# Nanobody mutations against a DUF2493 domain-containing protein

The target is a DUF2493 domain-containing protein from unclassified Caudoviricetes.

Target sequence: MIALVTGGREYRDRRELYGVLDKLHAERSFKFLVHGGARGADRMAHKWAKERGVQPVAMEALWDTEGDPAGTNRNLRMYEFAKPELIIAFSGGRGTANMMKVGYDAKRAGDPVEIIDVEDLSYA

Starting nanobody, numbered sequentially rather than by an antibody scheme: EVQLVESGGGLVQPGRSLTLSCAASGFTFTNEPLGWYRQAPGKQRELVAAIDSLGTLYADSVKGRFTISRDNAKNSIYLQMNSLRPEDTALYYCAAYLFDHLRNYWGQGTQVTVSS

Predicted structure:
Amino acid sequence: MIALVTGGREYRDRRELYGVLDKLHAERSFKFLVHGGARGADRMAHKWAKERGVQPVAMEALWDTEGDPAGTNRNLRMYEFAKPELIIAFSGGRGTANMMKVGYDAKRAGDPVEIIDVEDLSYA
Amino acid sequence: EVQLVESGGGLVQPGRSLTLSCAASGFTFTNEPLGWYRQAPGKQRELVAAIDSLGTLYADSVKGRFTISRDNAKNSIYLQMNSLRPEDTALYYCAAYLFDHLRNYWGQGTQVTVSS
């Protein structure tokens, strides 16, 4: 199973991220974890994956060649490459919202992708 | 200084094979995530194959035809490309994601052209 993680560059809640990923991994058995290669949630997810024997795949935006739309372009590339069955969103900003939108658009188009917004779990 | 240099590109007929090489300097391969990307004319750069100490992952379009490998002693990675098709025509880039830098480093690319 391929999981995709997104979240804010200022995200710092290691306990939450590890708890959520450990639970989902126990239920779903991740083989690969794809992320955007940024600081914050991406960096933590990368460390988590290595510690759990899950292969991390970092797909950084091509800022030098694509400029301002590079983040949005990378989110589309990540989805298209990974075709993840699960997108896990930790608290973040516009980039995180865009990645969730990519997932929801794909789900509406018929892809078997589940999107989990961790912020919603905190209120449940 | 981190440098990546690709080689092995060329013009080949459909159905043939090529091996791409990427030599790295300025860092040690041991645990760094590595990969090959490609960019066809008019298209965005796409990840083709990724490798680290845990395993490999391939784009669906190349699975079963391409094999990524590494030689830590030579500080190099390779992409064995079999059963080449015209749609594999692209500029192929070697990339290394250095975790402490939180960024990819790229080579200049090597051109692969598959044509009759």
């Amino acid at each position: 199973m391929i999981a995709l993680v997104t979240g804010g560059r200022e995200y710092r809640d290691r306990r939450e991220l590890y708890g959520v990923l450990d639970k989902l991994h126990a239920e779903r058995s991740f083989k690969f974890l794809v992320h955007g290669g940024a600081r914050g949630a991406d960096r933590m997810a990368h460390k988590w994956a290595k510690e759990r024997g899950v292969q991390p795949v970092a797909m950084e935006a091509l800022w030098d060649t694509e400029g301002d739309p590079a983040g949005t372009n990378r989110n589309l590339r990540m989805y298209e490459f990974a075709k993840p069955e699960l997108i896990i969103a930790f608290s973040g900003g516009r980039g995180t919202a865009n990645m969730m939108k990519v997932g929801y658009d794909a789900k509406r188009a018929g892809d078997p992708v589940e999107i989990i917004d961790v912020e919603d779990l905190s209120y449940a | 200084e981190v440098q990546l240099v690709e080689s092995g590109g060329g013009l080949v007929q459909p159905g043939r094979s090529l091996t791409l090489s990427c030599a790295a300097s300025g860092f040690t391969f041991t645990n760094e995530p590595l990969g090959w990307y490609r960019q066809a004319p008019g298209k965005q750069r796409e990840l083709v194959a990724a490798i680290d100490s845990l395993g490999t992952l391939y784009a669906d379009s190349v699975k079963g035809r391409f094999t990524i490998s590494r030689d830590n002693a030579k500080n190099s990675i390779y992409l064995q490309m079999n059963s080449l098709r015209p749609e594999d025509t692209a500029l192929y880039y070697c990339a290394a994601y250095l975790f402490d830098h939180l960024r990819n480093y790229w080579g200049q690319g090597t051109q692969v052209t598959v044509s009759s």

All structures and binding outcomes here are predicted by computer, and none is measured.

Step 1. Problem: In the binder's CDR3, F99 rests against target helix residues R43 and H46, while R103 only grazes target E60. How would F99M/R103L change the interaction with the target? Solution: It would greatly weaken predicted binding, so the starting design remains the running best. No reliable bound structure emerges. Trading a flat aromatic ring for flexible methionine may cost packing against the helix, but the effects of the two mutations cannot be separated.

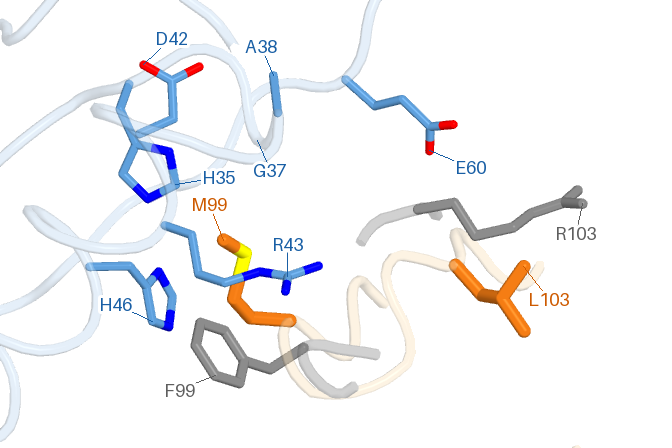
F99M/R103L near target H35, G37, A38, D42, R43, H46 and E60, with old side chains gray, new ones orange and target residues blue. The close-ups each come from a single predicted structure, whose polar contacts are dashed; the text goes by what most predictions agree on, which may be fewer bonds.

Step 2. Problem: Binder N104, in CDR3, makes a backbone hydrogen bond to E60 in a target loop. Rate N104H as positive, negative or null for affinity. Solution: Strongly negative, by prediction, and the mutation is dropped. The variant cannot be placed on the target with confidence. A backbone bond needs no particular side chain, so the trouble may lie in fitting histidine's bulkier ring beside the loop.

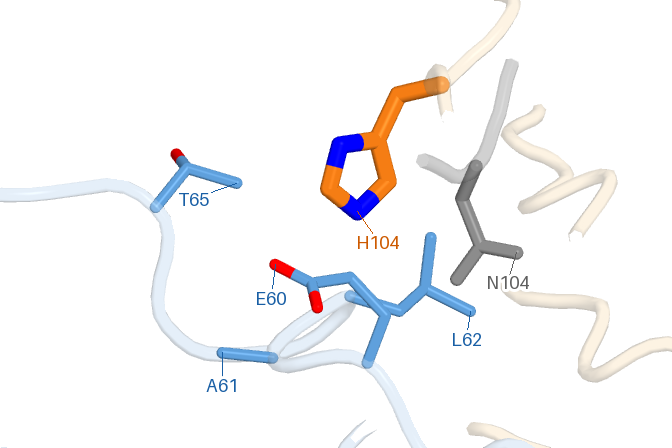
N104H beside target E60, A61, L62 and T65.

Step 3. Problem: N104T puts threonine at the same binder position, where asparagine has its backbone bond to target E60. Is this variant predicted to be the better binder here? Solution: No, it is predicted to be far worse, and the running best stands. Its placement is uncertain, leaving no contacts to explain why a small polar replacement fares so poorly in this sequence.

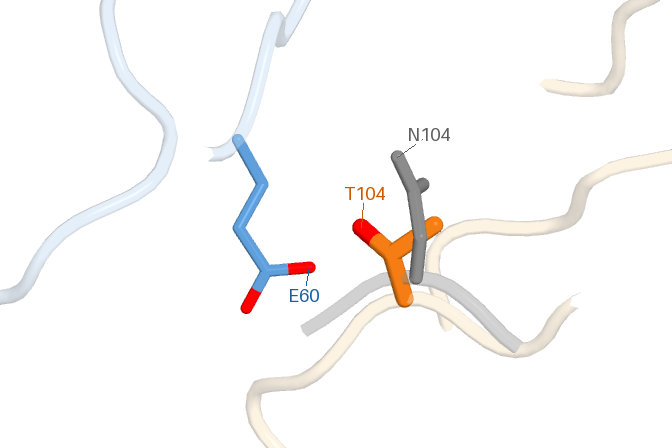
N104T laid onto the earlier design's pose, with target E60.

Step 4. Problem: Binder L57 in CDR2 lies against target F32 and F81, and binder L102 in CDR3 against target R39 and R43. Say whether L57F/L102E affects binding. Solution: It seems to: modelled binding weakens sharply, and both leucines stay. No convincing complex forms. Phenylalanine might crowd the target's aromatic patch, or glutamate might lose leucine's packing despite complementing the arginines in charge. Either or both could be responsible.

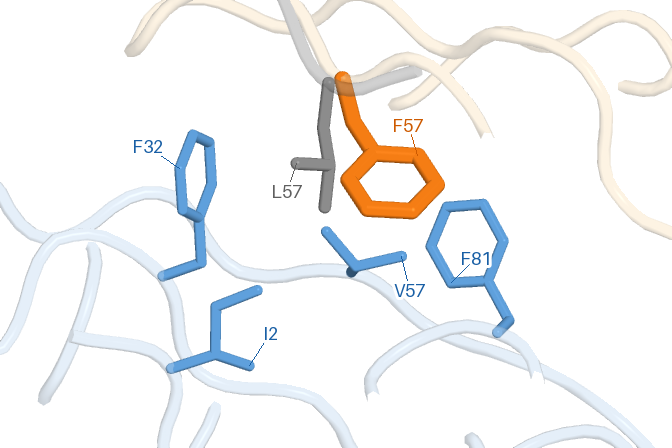
L57F overlaid on the earlier pose, among target I2, F32, V57 and F81.

Step 5. Problem: Binder A59, in CDR2, sets its methyl group against F81 on a target helix. If you tried A59V, what outcome would you anticipate? Solution: A steep decline in predicted binding, so alanine is kept. The variant has no dependable bound arrangement. Valine is chemically suited to an aromatic neighbour, which suggests that its extra bulk is the difficulty.

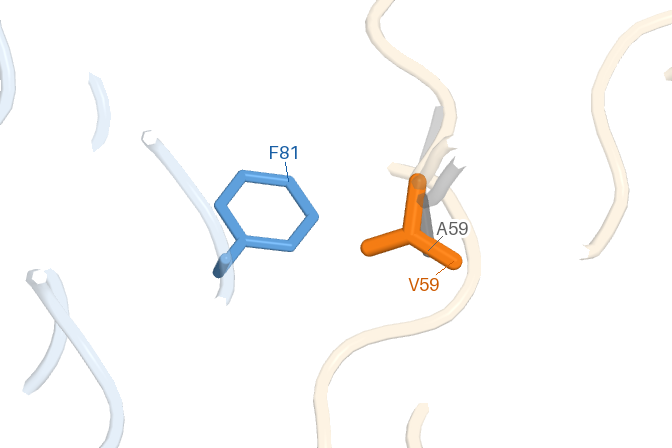
A59V superimposed on the earlier pose, next to target F81.

Step 6. Problem: Binder D52, in CDR2, contacts Q55 on a target strand. How would D52L change the interaction? Solution: It would be expected to weaken it greatly, and aspartate is retained. No trustworthy structure is available to inspect. One possibility is that the short, charged side chain suits these polar surroundings or supports the shape of CDR2 in a way leucine cannot.

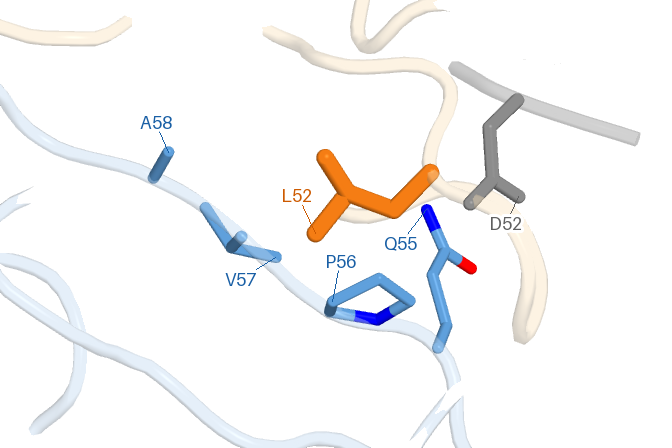
D52L laid onto the earlier pose, alongside target Q55, P56, V57 and A58.

Step 7. Problem: F99Y adds a hydroxyl to the binder's CDR3 ring that meets target R43 and H46. Is it positive, negative or null for affinity? Solution: Most likely negative, with a large predicted loss, so phenylalanine stays. The binder finds no clear position on the target. Since only the hydroxyl differs, the site may lack room for it or a partner to repay its removal from water.

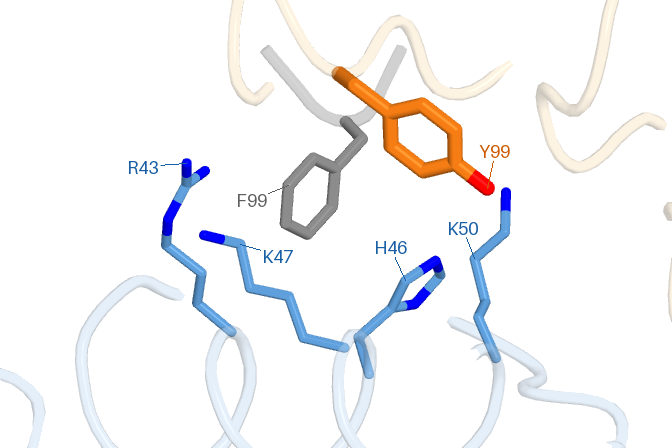
F99Y overlaid on the earlier pose, with target R43, H46, K47 and K50.

Step 8. Problem: Neither binder T30 in CDR1 nor binder H101 in CDR3 touches the target consistently. Is T30S/H101Y predicted to be the better binder? Solution: Yes, it is predicted better and becomes the running best. The new residues also lack steady target contacts, and binder R45 loses its packing against target L62, so the contacts do not explain the gain. An indirect effect on loop shape is possible, but neither mutation can be credited alone.

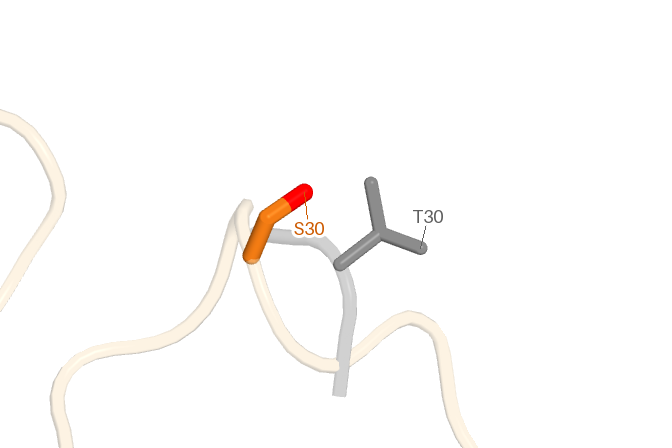
T30S, with no target residue near enough to be drawn.

Step 9. Problem: On the new running best, A59W replaces the small CDR2 alanine facing target F81 with tryptophan. Does this affect how the binder binds? Solution: It appears to: computed binding becomes much weaker, and the variant is set aside. No bound structure is predicted with confidence. Aromatic rings can stack, but this result and that of A59V both suggest too little space for a larger side chain.

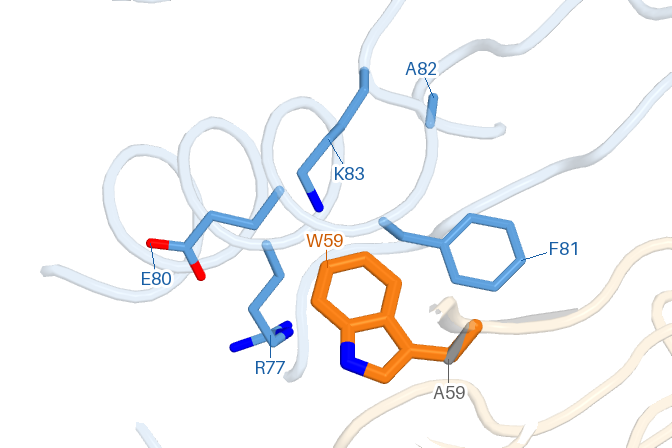
A59W placed on the earlier pose, near target R77, E80, F81, A82 and K83.

Step 10. Problem: In the running best, binder T56 in CDR2 only brushes target F32 and Q55. What would you anticipate from T56D? Solution: A large decline in predicted binding, so threonine remains. The complex is too uncertain to read, and the light original contacts offer little explanation. A new negative charge close to binder D52 might disturb the CDR2 turn.

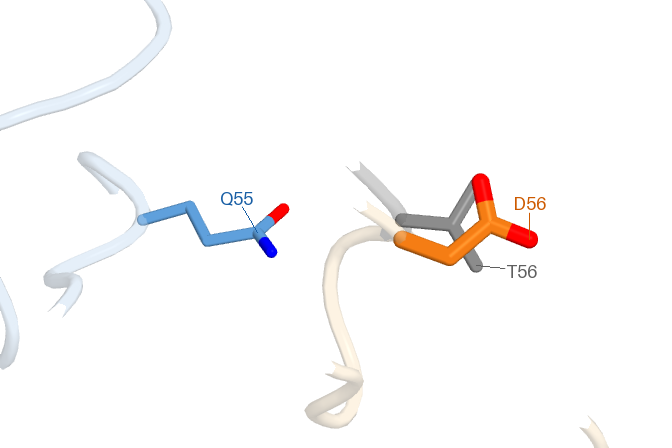
T56D beside target Q55.

Step 11. Problem: Binder Y97, in CDR3, hydrogen-bonds to the backbone of target G37 and nestles against target G37, H46 and A58. Binder R103 hardly reaches target E60. How would Y97H/R103K change the interaction? Solution: It would weaken it severely, according to the prediction, and neither mutation is kept. No reliable pose results. Histidine probably cannot match tyrosine's reach to the target backbone, although a contribution from R103K cannot be excluded.

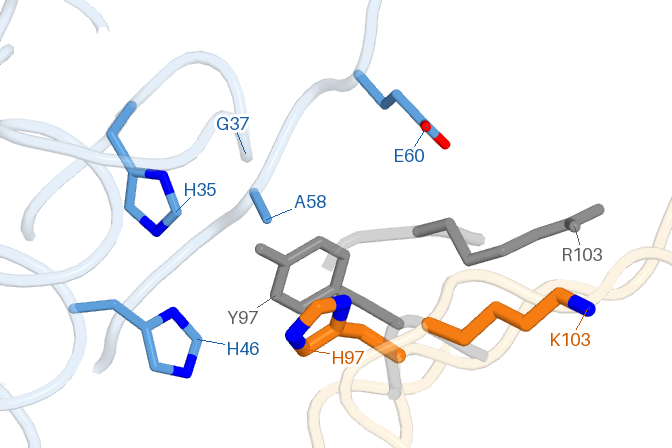
Y97H/R103K laid onto the earlier pose, with target H35, G37, H46, A58 and E60.

Step 12. Problem: D52T swaps the binder's CDR2 aspartate, which sits against target Q55, for a neutral polar residue. Rate it as positive, negative or null for affinity. Solution: Negative, by a wide predicted margin, leaving the running best unchanged. The binder adopts a different pose, in which its T52 meets target F81. Taken with D52L, this suggests that aspartate's charge or shape matters and that polarity alone is insufficient.

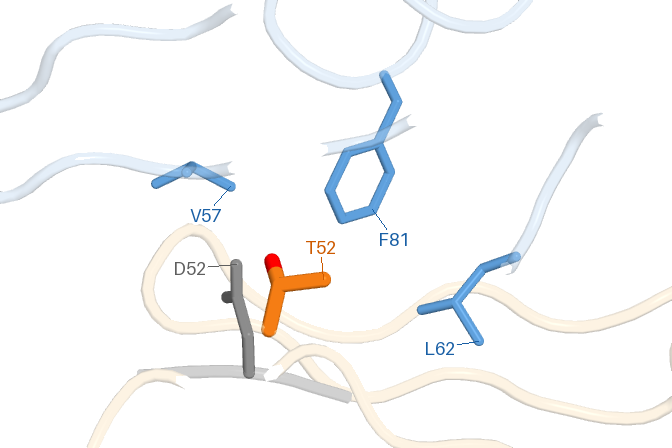
D52T with the old binder laid onto the new pose, near target V57, L62 and F81.

Step 13. Problem: Binder P33 in CDR1 touches target H46, and binder F99 in CDR3 touches target R43 and H46. Is P33M/F99Y predicted to be the better binder? Solution: No, it is predicted far worse and is discarded. It has no well-defined binding mode. F99Y alone causes a large predicted loss in step 7 and could account for this one, so little can be concluded about P33M.

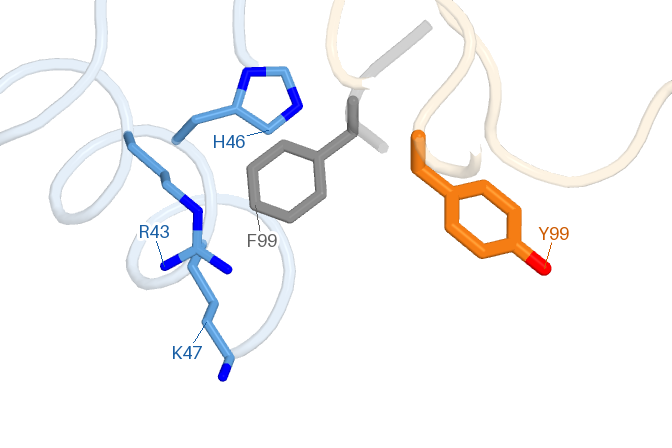
F99Y superimposed on the earlier pose, beside target R43, H46 and K47.

Step 14. Problem: F99H/R103N alters both the binder's CDR3 ring on target R43 and H46 and the arginine that skims target E60. Say whether it affects binding. Solution: It seems to: predicted binding falls steeply, and the running best holds. The variant's contacts cannot be assigned with confidence. R103N is not tested alone, but the poor showing with methionine, tyrosine and histidine at binder position 99 fits a preference for a nonpolar aromatic ring.

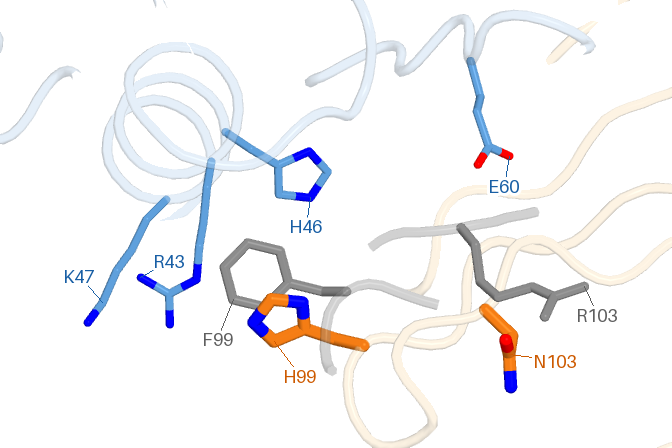
F99H/R103N overlaid on the earlier pose, with target R43, H46, K47 and E60.

Step 15. Problem: Binder L102, in CDR3, leans on target R39 and R43. If you removed its side chain with L102G, what would you anticipate? Solution: Essentially no change in predicted binding, and the running best keeps leucine. Glycine makes only glancing contact with target G37, R43 and E60, while binder F99 gains a backbone hydrogen bond to target R43. That bond may offset the lost packing, or the leucine may contribute little.

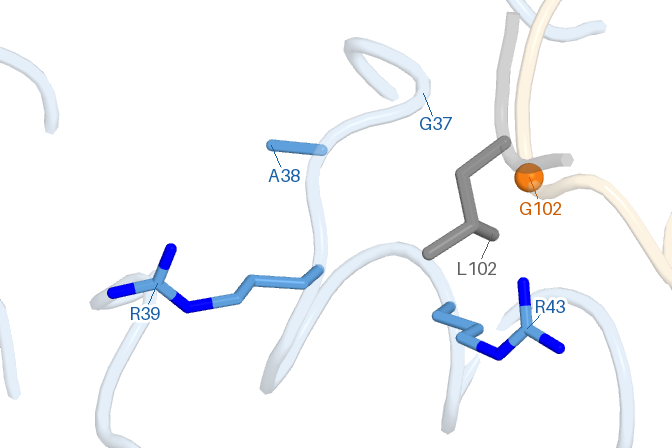
L102G near target G37, A38, R39 and R43.

Step 16. Problem: In the running best, which carries T30S/H101Y, CDR3 residue N104 has a backbone hydrogen bond to target E60. How would N104T change the interaction here? Solution: It would strengthen predicted binding, and this variant becomes the running best. Threonine keeps the backbone bond and adds another hydrogen bond to target E60, plausibly through its hydroxyl. Binder R45 regains target L62 and binder Y97 picks up target H35, though binder Q44 loses a hydrogen bond to target R77. The same mutation is predicted far worse in step 3, so its benefit appears to depend on T30S/H101Y, perhaps through the shape of CDR3.

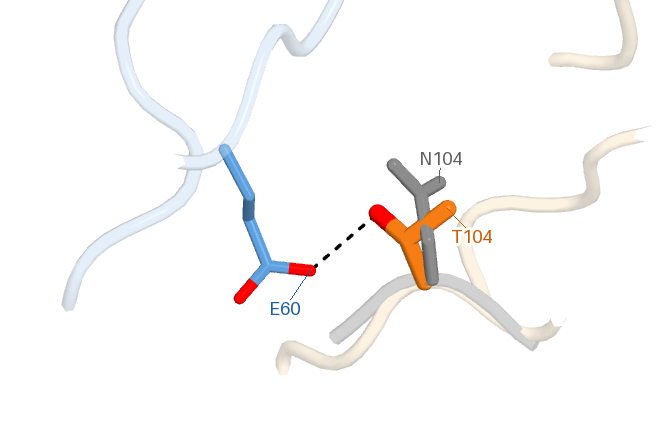
N104T beside target E60.

Step 17. Problem: A59M puts a long, flexible side chain where the binder's CDR2 alanine meets target F81. Is it positive, negative or null for affinity? Solution: Strongly negative in the prediction, so alanine is carried forward. The methionine still lies against target F81, but binder Y97 loses contact with target H35. As with valine and tryptophan, added bulk is the likely problem, here perhaps nudging the binder enough to affect a distant contact.

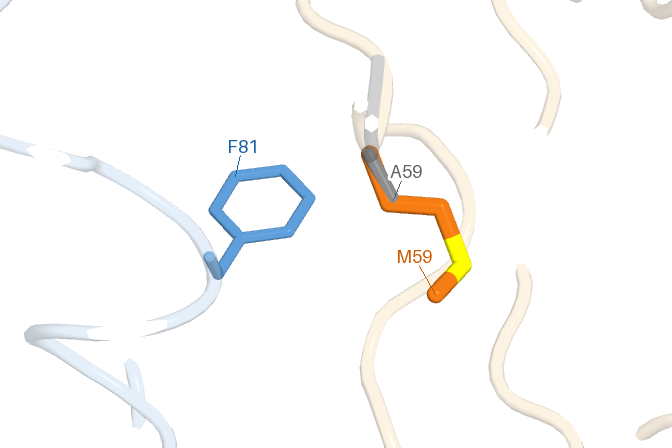
A59M next to target F81.

Step 18. Problem: Binder P33, in CDR1, rests on target H46. Is the P33Q variant predicted to be the better binder? Solution: Yes, it is predicted better and takes over as the running best. Glutamine lies along target V57 and A58 and hydrogen-bonds to the backbone of A58. Binder Q44 recovers its bond to target R77, while binder Y97 gives up target H35. The longer side chain and its amide probably help by reaching a strand backbone to which proline cannot donate a hydrogen bond.

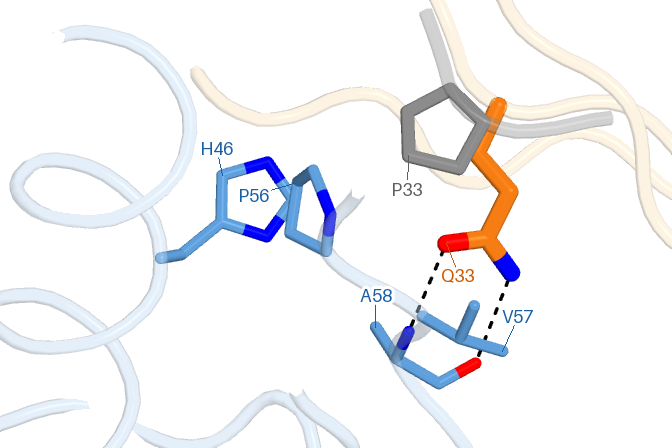
P33Q among target H46, P56, V57 and A58.

The best design overall carries T30S/P33Q/H101Y/N104T. It is predicted to bind far better than the starting design, and its interface is modelled with confidence.

Final sequence: EVQLVESGGGLVQPGRSLTLSCAASGFTFSNEQLGWYRQAPGKQRELVAAIDSLGTLYADSVKGRFTISRDNAKNSIYLQMNSLRPEDTALYYCAAYLFDYLRTYWGQGTQVTVSS

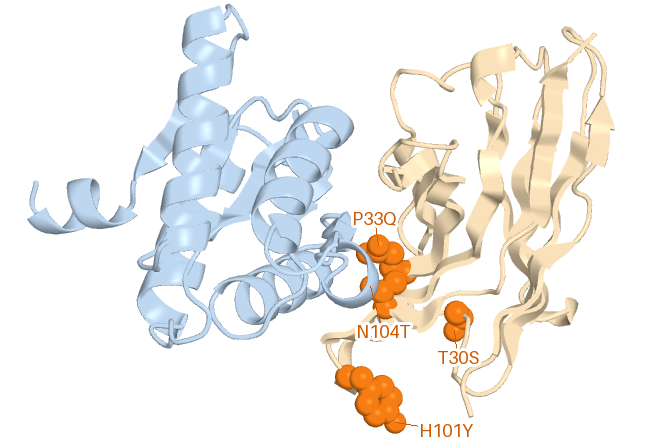
The whole final complex, with the target pale blue, the binder pale orange and side chains that differ from the start as orange spheres.

Against this target, the predictions favor aromatic CDR3 residues around target G37, R43 and H46: tyrosine at binder position 97, able to reach the target backbone, and phenylalanine at 99. They also favor neutral hydrogen-bonding side chains at binder positions 33 and 104, with glutamine facing target A58 and threonine facing target E60. The threonine is favored only in the presence of T30S/H101Y.

In CDR2, the favored binder keeps D52 against target Q55, with its own L54, G55 and T56 running along the same stretch. It covers target F81 with L57 and the small A59. The binder's framework completes the modelled surface, although these positions are not varied: L47 meets target M59 and F81, R45 and W106 meet target L62, and Q44 meets target N73 and R77.

The predictions argue against enlarging binder A59, replacing D52 or F99, or introducing aspartate at 56 or histidine at 104. L57F/L102E and Y97H/R103K are disfavored as pairs, whereas binder position 102 can lose its side chain at little predicted cost.